Scientist: The target is a KfrA N-terminal DNA-binding domain-containing protein from Noviherbaspirillum pedocola, possibly just one domain of it, and the binder is a nanobody.

Target: MDAATRAKRANIKKPTSMEDALMNRRRLQDMMEGAVLSDVQAACLLMEESGRPCGVRTLQHWLKGDASKVSNRCPDWAVLALEQGLKKRLPS

Starting nanobody: QVQLVESGGGLVQPGGRLRLSCAASGFSFYNFRMQWYRQSPGTERELVAAISSSGGSTDYGDSVKGRFTISRDNAKTTVYLEMNSLKPEDTATYYCSALFGITEYWGRGTQVTVSS

A model of the two together, with the target as the first chain:
């Protein structure tokens, strides 16, 4: 494998690791607790902020599911979207 | 402006007790997870204790479990660290930290020295 190919492979974005997913889970839980959000309210806010589908079951898998399964891993975008949505709703 | 001001540090003998306080202002304290970190020269900053926004969940570093207690008073926008049975290895600068999502605020730290 030549250096150019190695450089391209080094720039490929990695899927969320289990460690990052568990950190993201903690961040979602903390924000939801502080803002007193139900799972339904959080999923709605995520969908409004990101423009991406986010069902309640998807969110629940991110919060409670087996993080060894990639489909249960909370992505970075969800943390950012929830924080952004909450900042718009909470007084500064 | 956001402020986290730690106090209560000092010099204490092994086996002694100290209570640290962190007075917070300039942000919605009740939404934030509050944390205490510590750092000794030549080491990386390590988590000592954390408390959820509601106060319902706490977490502790292994070396301090059973000896340190974190608590918060949302009415006073203050977080506390009660330190008992202090050991020389607890000597460090202790930092208060506030976390909401990826937003993180830090205090300037307070020195705790445990020495004969």
């Amino acid at each position: 494998m030549d250096a150019a190919t190695r450089a391209k492979r080094a720039n490929i974005k990695k899927p969320t690791s289990m460690e990052d997913a568990l950190m993201n889970r903690r961040r979602l839980q903390d924000m939801m607790e502080g803002a007193v959000l139900s799972d339904v309210q959080a999923a709605c806010l995520l969908m409004e902020e990101s423009g991406r589908p986010c069902g309640v079951r998807t969110l629940q898998h991110w919060l409670k599911g087996d993080a060894s399964k990639v489909s249960n891993r909370c992505p970075d975008w969800a943390v950012l979207a929830l924080e952004q949505g909450l900042k718009k709703r909470l007084p500064s | 402006q956001v402020q986290l001001v730690e106090s209560g540090g000092g010099l204490v003998q092994p086996g002694g007790r100290l209570r640290l306080s962190c007075a917070a202002s300039g942000f919605s304290f009740y939404n934030f997870r509050m944390q205490w970190y510590r750092q000794s020269p030549g080491t990386e900053r390590e988590l000592v204790a954390a408390i959820s926004s509601s106060g319902g969940s706490t977490d502790y570093g292994d070396s301090v479990k059973g000896r340190f207690t974190i608590s918060r008073d949302n009415a006073k926008t203050t977080v506390y660290l009660e330190m008992n049975s202090l050991k020389p290895e607890d000597t460090a600068t202790y930092y208060c930290s506030a976390l909401f999502g990826i937003t993180e605020y830090w205090g300037r730290g307070t020195q705790v020295t445990v020495s004969s």

Numbering runs sequentially along each chain, with no antibody scheme. Where is the site?

Colleague: It lies mainly on two helical stretches of the target, around Arg26 to Gly34 and Leu80 to Lys87, plus the C-terminal tail. The nanobody meets it with all three binding loops, CDR1, CDR2 and CDR3. Every structure and change in binding here comes from computation, not measurement.

Scientist: What does Y30E, in CDR1, do to the interaction?

Colleague: Nothing notable; it is predicted to hold. The binder's Tyr30 only grazes target Gly34, and glutamate finds no lasting partner, so there seems little to lose or gain. The starting design remains the parent, the best so far, on which each candidate is built.

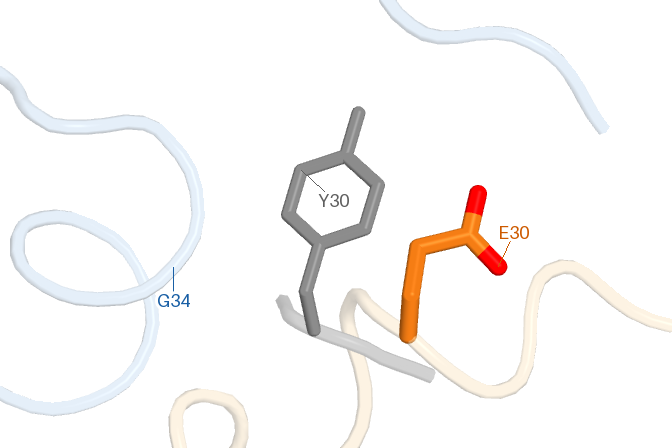
Y30E beside target Gly34, with the old side chain gray, the new one orange and target residues blue. Here and below, any dashes link polar atoms that lie close in one sampled model; the text follows the consensus of the predictions, so the two can differ.

Scientist: How does binding shift, if at all, with S53H in CDR2?

Colleague: It shifts downward in the prediction. Ser53 hydrogen-bonds to the backbone of target Gly34, while the histidine candidate has no reliable placement. A ring may be too bulky so close to the target's main chain.

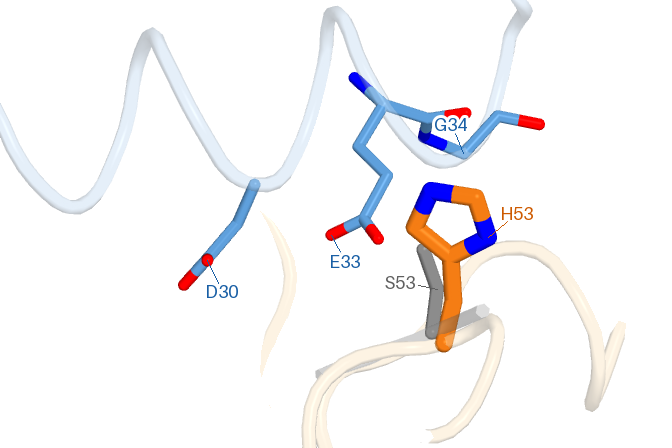
S53H laid onto the parent's pose, near target Asp30, Glu33 and Gly34.

Scientist: Does F100L, in CDR3, hold onto the target as well as before?

Colleague: No, it is expected to hold less well. Phe100 rests against target Met31, Glu83 and Leu86, bridging both helical stretches. With leucine the binding arrangement is uncertain; presumably the smaller side chain cannot replace that broad, flat ring.

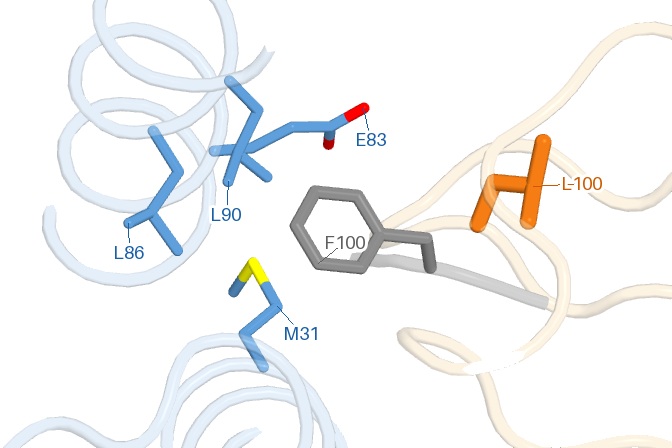
F100L laid onto the parent's pose, near target Met31, Glu83, Leu86 and Leu90.

Scientist: What does S53G/G101L do to the interaction?

Colleague: It loosens it greatly, by prediction. The CDR2 swap removes the serine hydroxyl, and the CDR3 swap adds bulk where Gly101 brushes target Arg27, Met31, Val79 and Glu83. No dependable pose emerges, and this candidate alone cannot divide the blame.

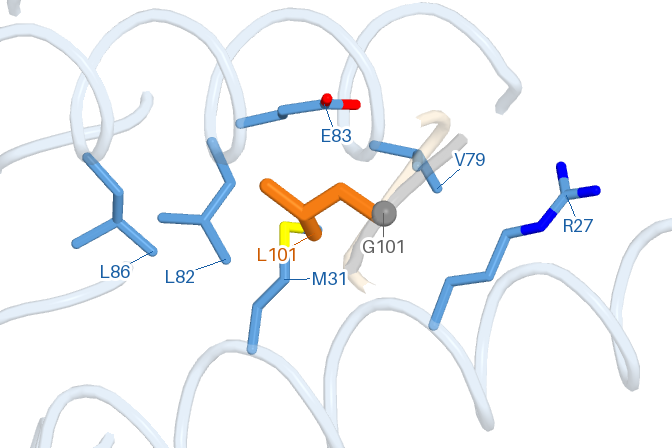
The G101L swap laid onto the parent's pose, near target Arg27, Met31, Val79 and Glu83.

Scientist: Which way does binding move with S54R/G56L, both in CDR2?

Colleague: Predicted binding moves sharply upward. Ser54 hydrogen-bonds to and rests on target Glu33, while Gly56 has no stable contact. Arg54 bonds to the backbone of Glu33 and Gly34 and lies against both, as well as Val36. Leu56 also leans on Glu33, and both new residues bond to it through their own backbones. That wider grip probably outweighs the lost bond from binder Ser28 to the backbone of target Pro91, though neither swap earns the credit alone. This becomes the parent.

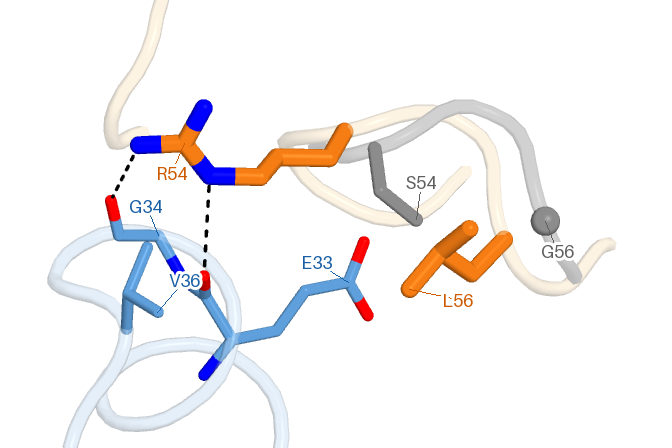
S54R/G56L with target Glu33, Gly34 and Val36.

Scientist: Does I102L, in CDR3, keep its grip as well as this parent?

Colleague: Yes, about as well, the prediction says. Ile102 touches target Ala4 and Leu80, whereas leucine touches Arg27, Val79 and Leu80. Both keep a backbone hydrogen bond to Glu83. It looks like an even trade between hydrophobic side chains of equal size, and the parent stays.

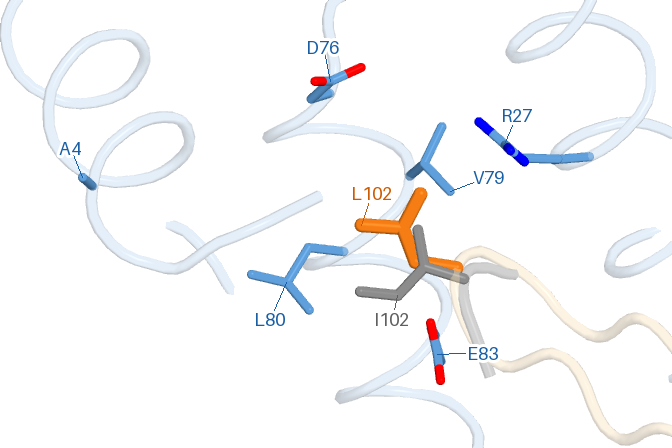
I102L with target Ala4, Arg27, Val79, Leu80 and Glu83.

Scientist: What happens to the interaction with S52N, in CDR2?

Colleague: It is predicted to loosen. Asparagine hydrogen-bonds to target Glu33 just as Ser52 does, but its neighbors suffer: Ser53 loses its bond to Gly34, and Arg54 loses its backbone-mediated bonds with Glu33. The larger side chain may nudge the loop out of position.

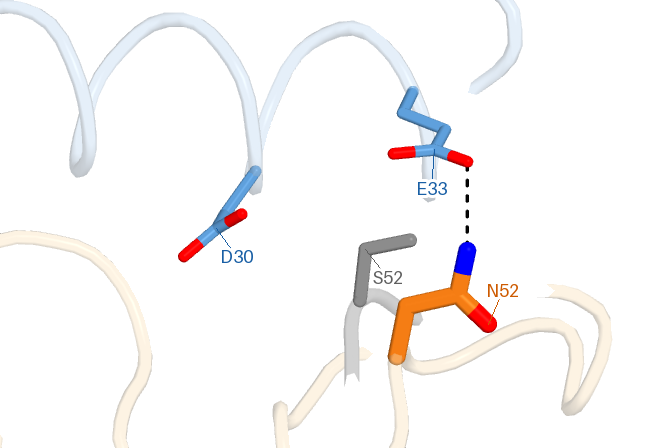
S52N with target Asp30 and Glu33.

Scientist: Does binding shift with G101L by itself?

Colleague: It shifts steeply downward in the model. In this parent, the backbone of Gly101 hydrogen-bonds to target Arg27; with leucine, the nanobody has no trustworthy placement. The spot probably lacks room for such a side chain, which could also explain the earlier S53G/G101L result.

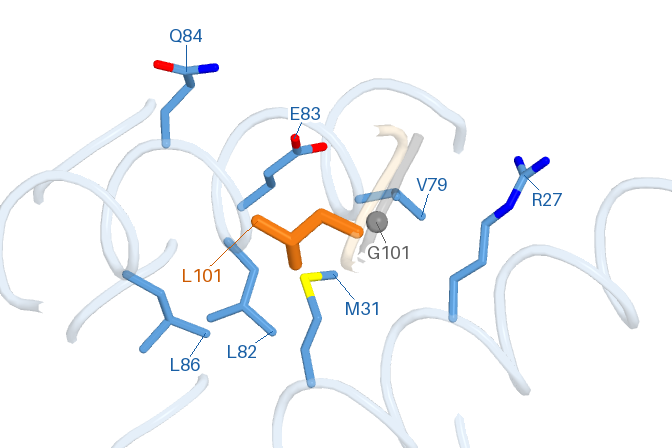
G101L laid onto the parent's pose, near target Arg27, Met31, Val79, Leu82 and Glu83.

Scientist: Does F100G hold on as well as the parent?

Colleague: No, its predicted hold is far weaker. Phe100 here covers target Met31, Glu83, Leu86 and Lys87, while glycine keeps only a faint touch on Glu83. Together with the leucine result, this suggests the patch needs a large nonpolar surface against it.

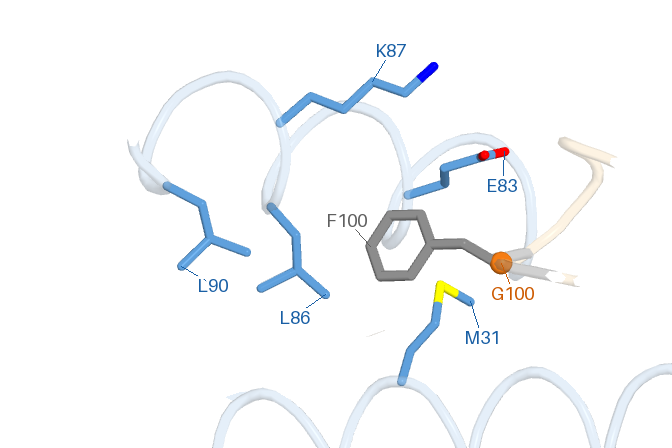
F100G with target Met31, Glu83, Leu86, Lys87 and Leu90.

Scientist: What does T103P, in CDR3, do to the interaction?

Colleague: It is computed to loosen severely. Thr103 hydrogen-bonds to target Glu83 and Lys87, and the proline candidate settles into no convincing pose. Proline has neither a hydroxyl nor a backbone NH, and it restricts the loop's shape; any of these could matter.

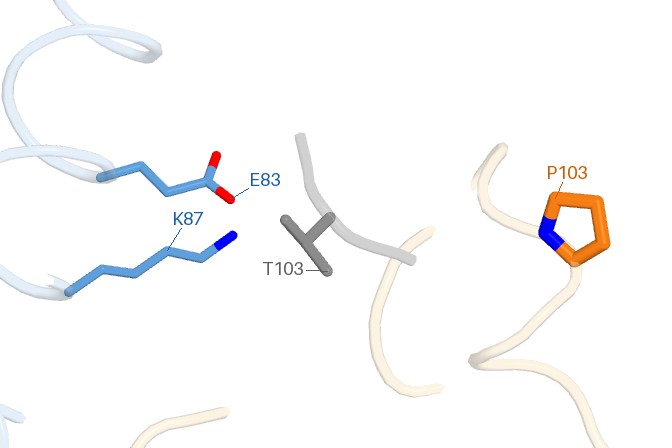
T103P laid onto the parent's pose, near target Glu83 and Lys87.

Scientist: How does binding respond to R54Y?

Colleague: The prediction drops a long way. Arg54 stretches over target Glu33, Gly34 and Val36, bonding to the main chain, while tyrosine leaves the placement in doubt. Size alone seems insufficient, since a rigid ring likely cannot mimic arginine's flexible reach and multiple hydrogen-bond donors.

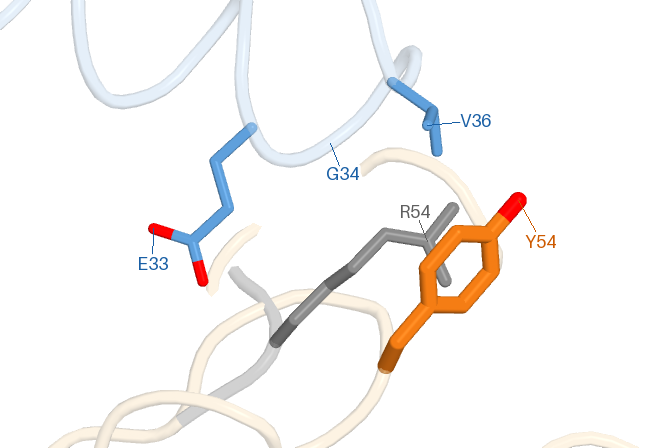
R54Y with target Glu33, Gly34 and Val36.

Scientist: Does S52R/L56S hold the target as firmly as before?

Colleague: No, less firmly, as modelled. In place of serine's hydrogen bond, Arg52 forms salt bridges with target Asp30 and Glu33. But Ser56 gives up leucine's packing and backbone bond with Glu33, and Arg54 loses its own backbone bond there. Either swap could be responsible, and new salt bridges do not guarantee a better design.

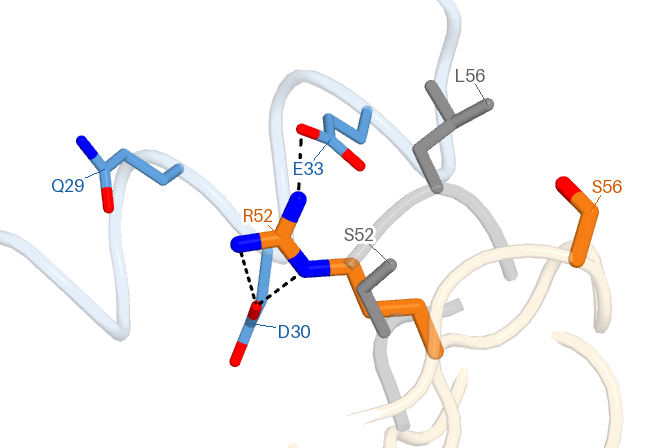
S52R/L56S with target Gln29, Asp30 and Glu33.

Scientist: What is the effect of R54T on the interaction?

Colleague: It loosens, according to the prediction. Threonine still bonds to and rests on target Glu33, but lacks arginine's contacts with Gly34 and Val36. Elsewhere, Ser53 loses its bond to Gly34, Leu56 its packing on Glu33, and binder Asp59 its salt bridge with target Arg26. Arg54 therefore seems to help seat the whole loop.

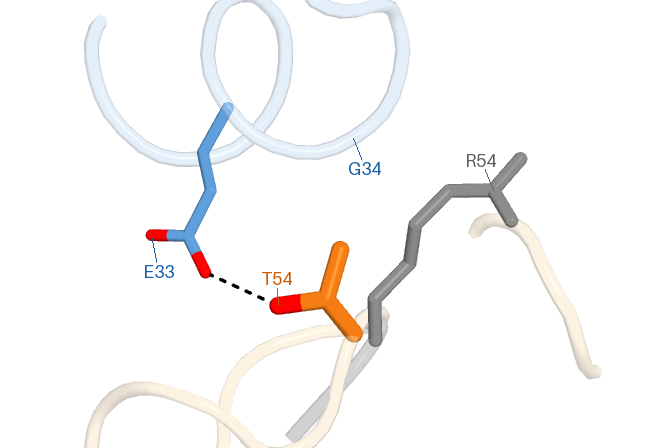
R54T with the parent laid onto the candidate's pose, near target Glu33 and Gly34.

Scientist: How does binding shift, if at all, with I102F?

Colleague: It shifts strongly upward in the prediction. Where isoleucine touches target Ala4 and Leu80, phenylalanine spreads across Arg27, Asp76, Val79 and Leu80, keeping the backbone bond to Glu83. Since leucine makes little difference here, the ring's greater area is the likely advantage. This is the new parent.

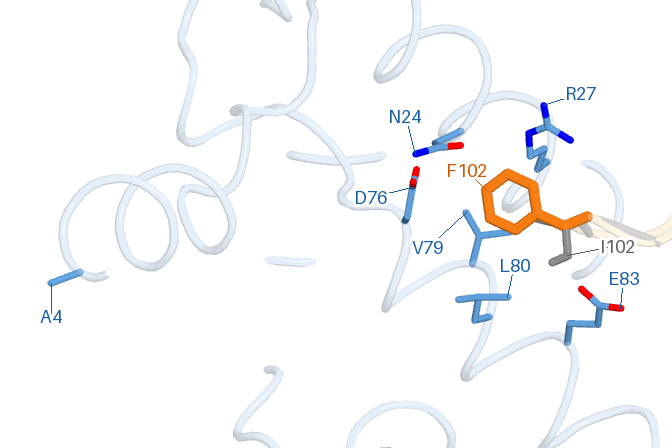
I102F with target Ala4, Arg27, Asp76, Val79, Leu80 and Glu83.

Scientist: Does N31L, in CDR1, hold on as well as that parent?

Colleague: Yes, and it is expected to hold even better. Binder Asn31 rests only on target Leu90, while leucine also reaches Gly34 and Ala35. These nonpolar neighbors plausibly suit a hydrocarbon better than an amide. Binder Ser28 also gains a hydrogen bond to the backbone of target Ser92. The swap is carried forward.

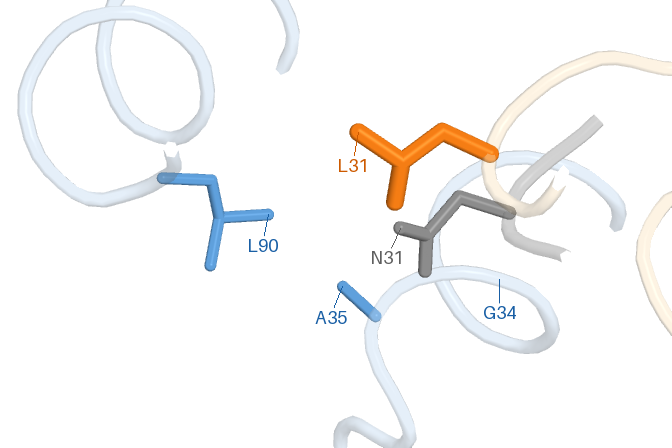
N31L with target Gly34, Ala35 and Leu90.

Scientist: What does F100Y do to the interaction?

Colleague: It is predicted to loosen it. Tyrosine lies against the same target residues as phenylalanine, Met31, Glu83, Leu86 and Lys87, so the contacts do not explain the decline. Perhaps the added hydroxyl is costly to bury. Phe100 stays.

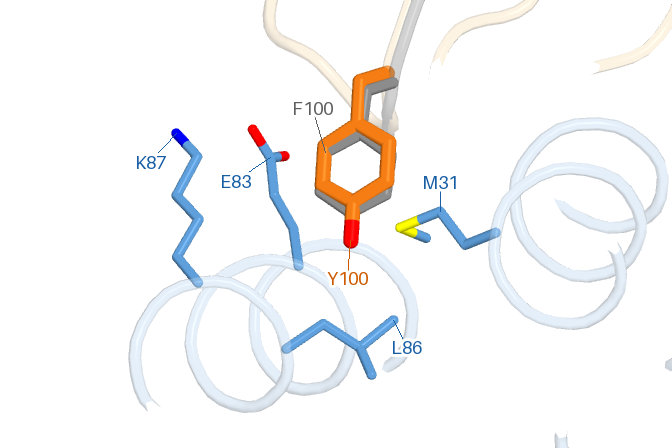
F100Y with target Met31, Glu83, Leu86 and Lys87.

Scientist: Which design comes out best overall?

Colleague: The one carrying N31L/S54R/G56L/I102F. Its modelled interface is confident, and it is predicted to bind far better than the starting nanobody.

Final nanobody: QVQLVESGGGLVQPGGRLRLSCAASGFSFYLFRMQWYRQSPGTERELVAAISSRGLSTDYGDSVKGRFTISRDNAKTTVYLEMNSLKPEDTATYYCSALFGFTEYWGRGTQVTVSS

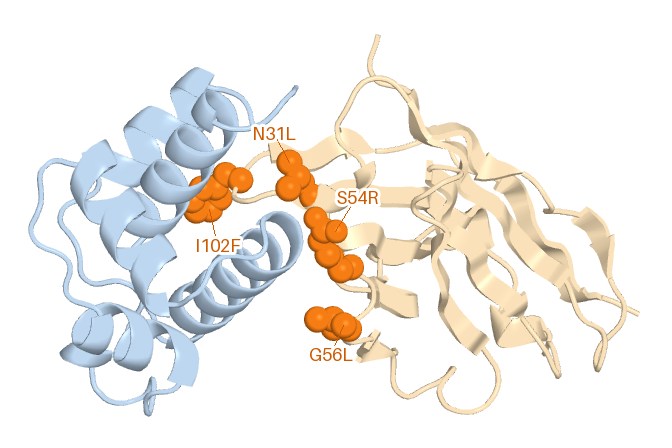
The whole final complex, with the target pale blue, the binder pale orange and the side chains that differ from the start as orange spheres.

Scientist: So what does this target want from a binder?

Colleague: The predictions favor two aromatic anchors in CDR3: Phe100 against target Met31 and Leu86, and Phe102 against Arg27, Val79 and Leu80. They favor keeping glycine between them, and Thr103 to hydrogen-bond with target Glu83 and Lys87.

In CDR2, they favor a hydrogen-bond network around target Glu33 and Gly34, with small serines at binder positions 52 and 53 and the long Arg54 accompanied by Leu56. In CDR1, hydrophobic Leu31 suits the target's Ala35 and Leu90, while binder position 30 accepts tyrosine or glutamate.

They argue against shrinking Phe100 or adding a hydroxyl to it, bulk at binder positions 52, 53 or 101, proline at 103, and trading Arg54 for a short or aromatic side chain.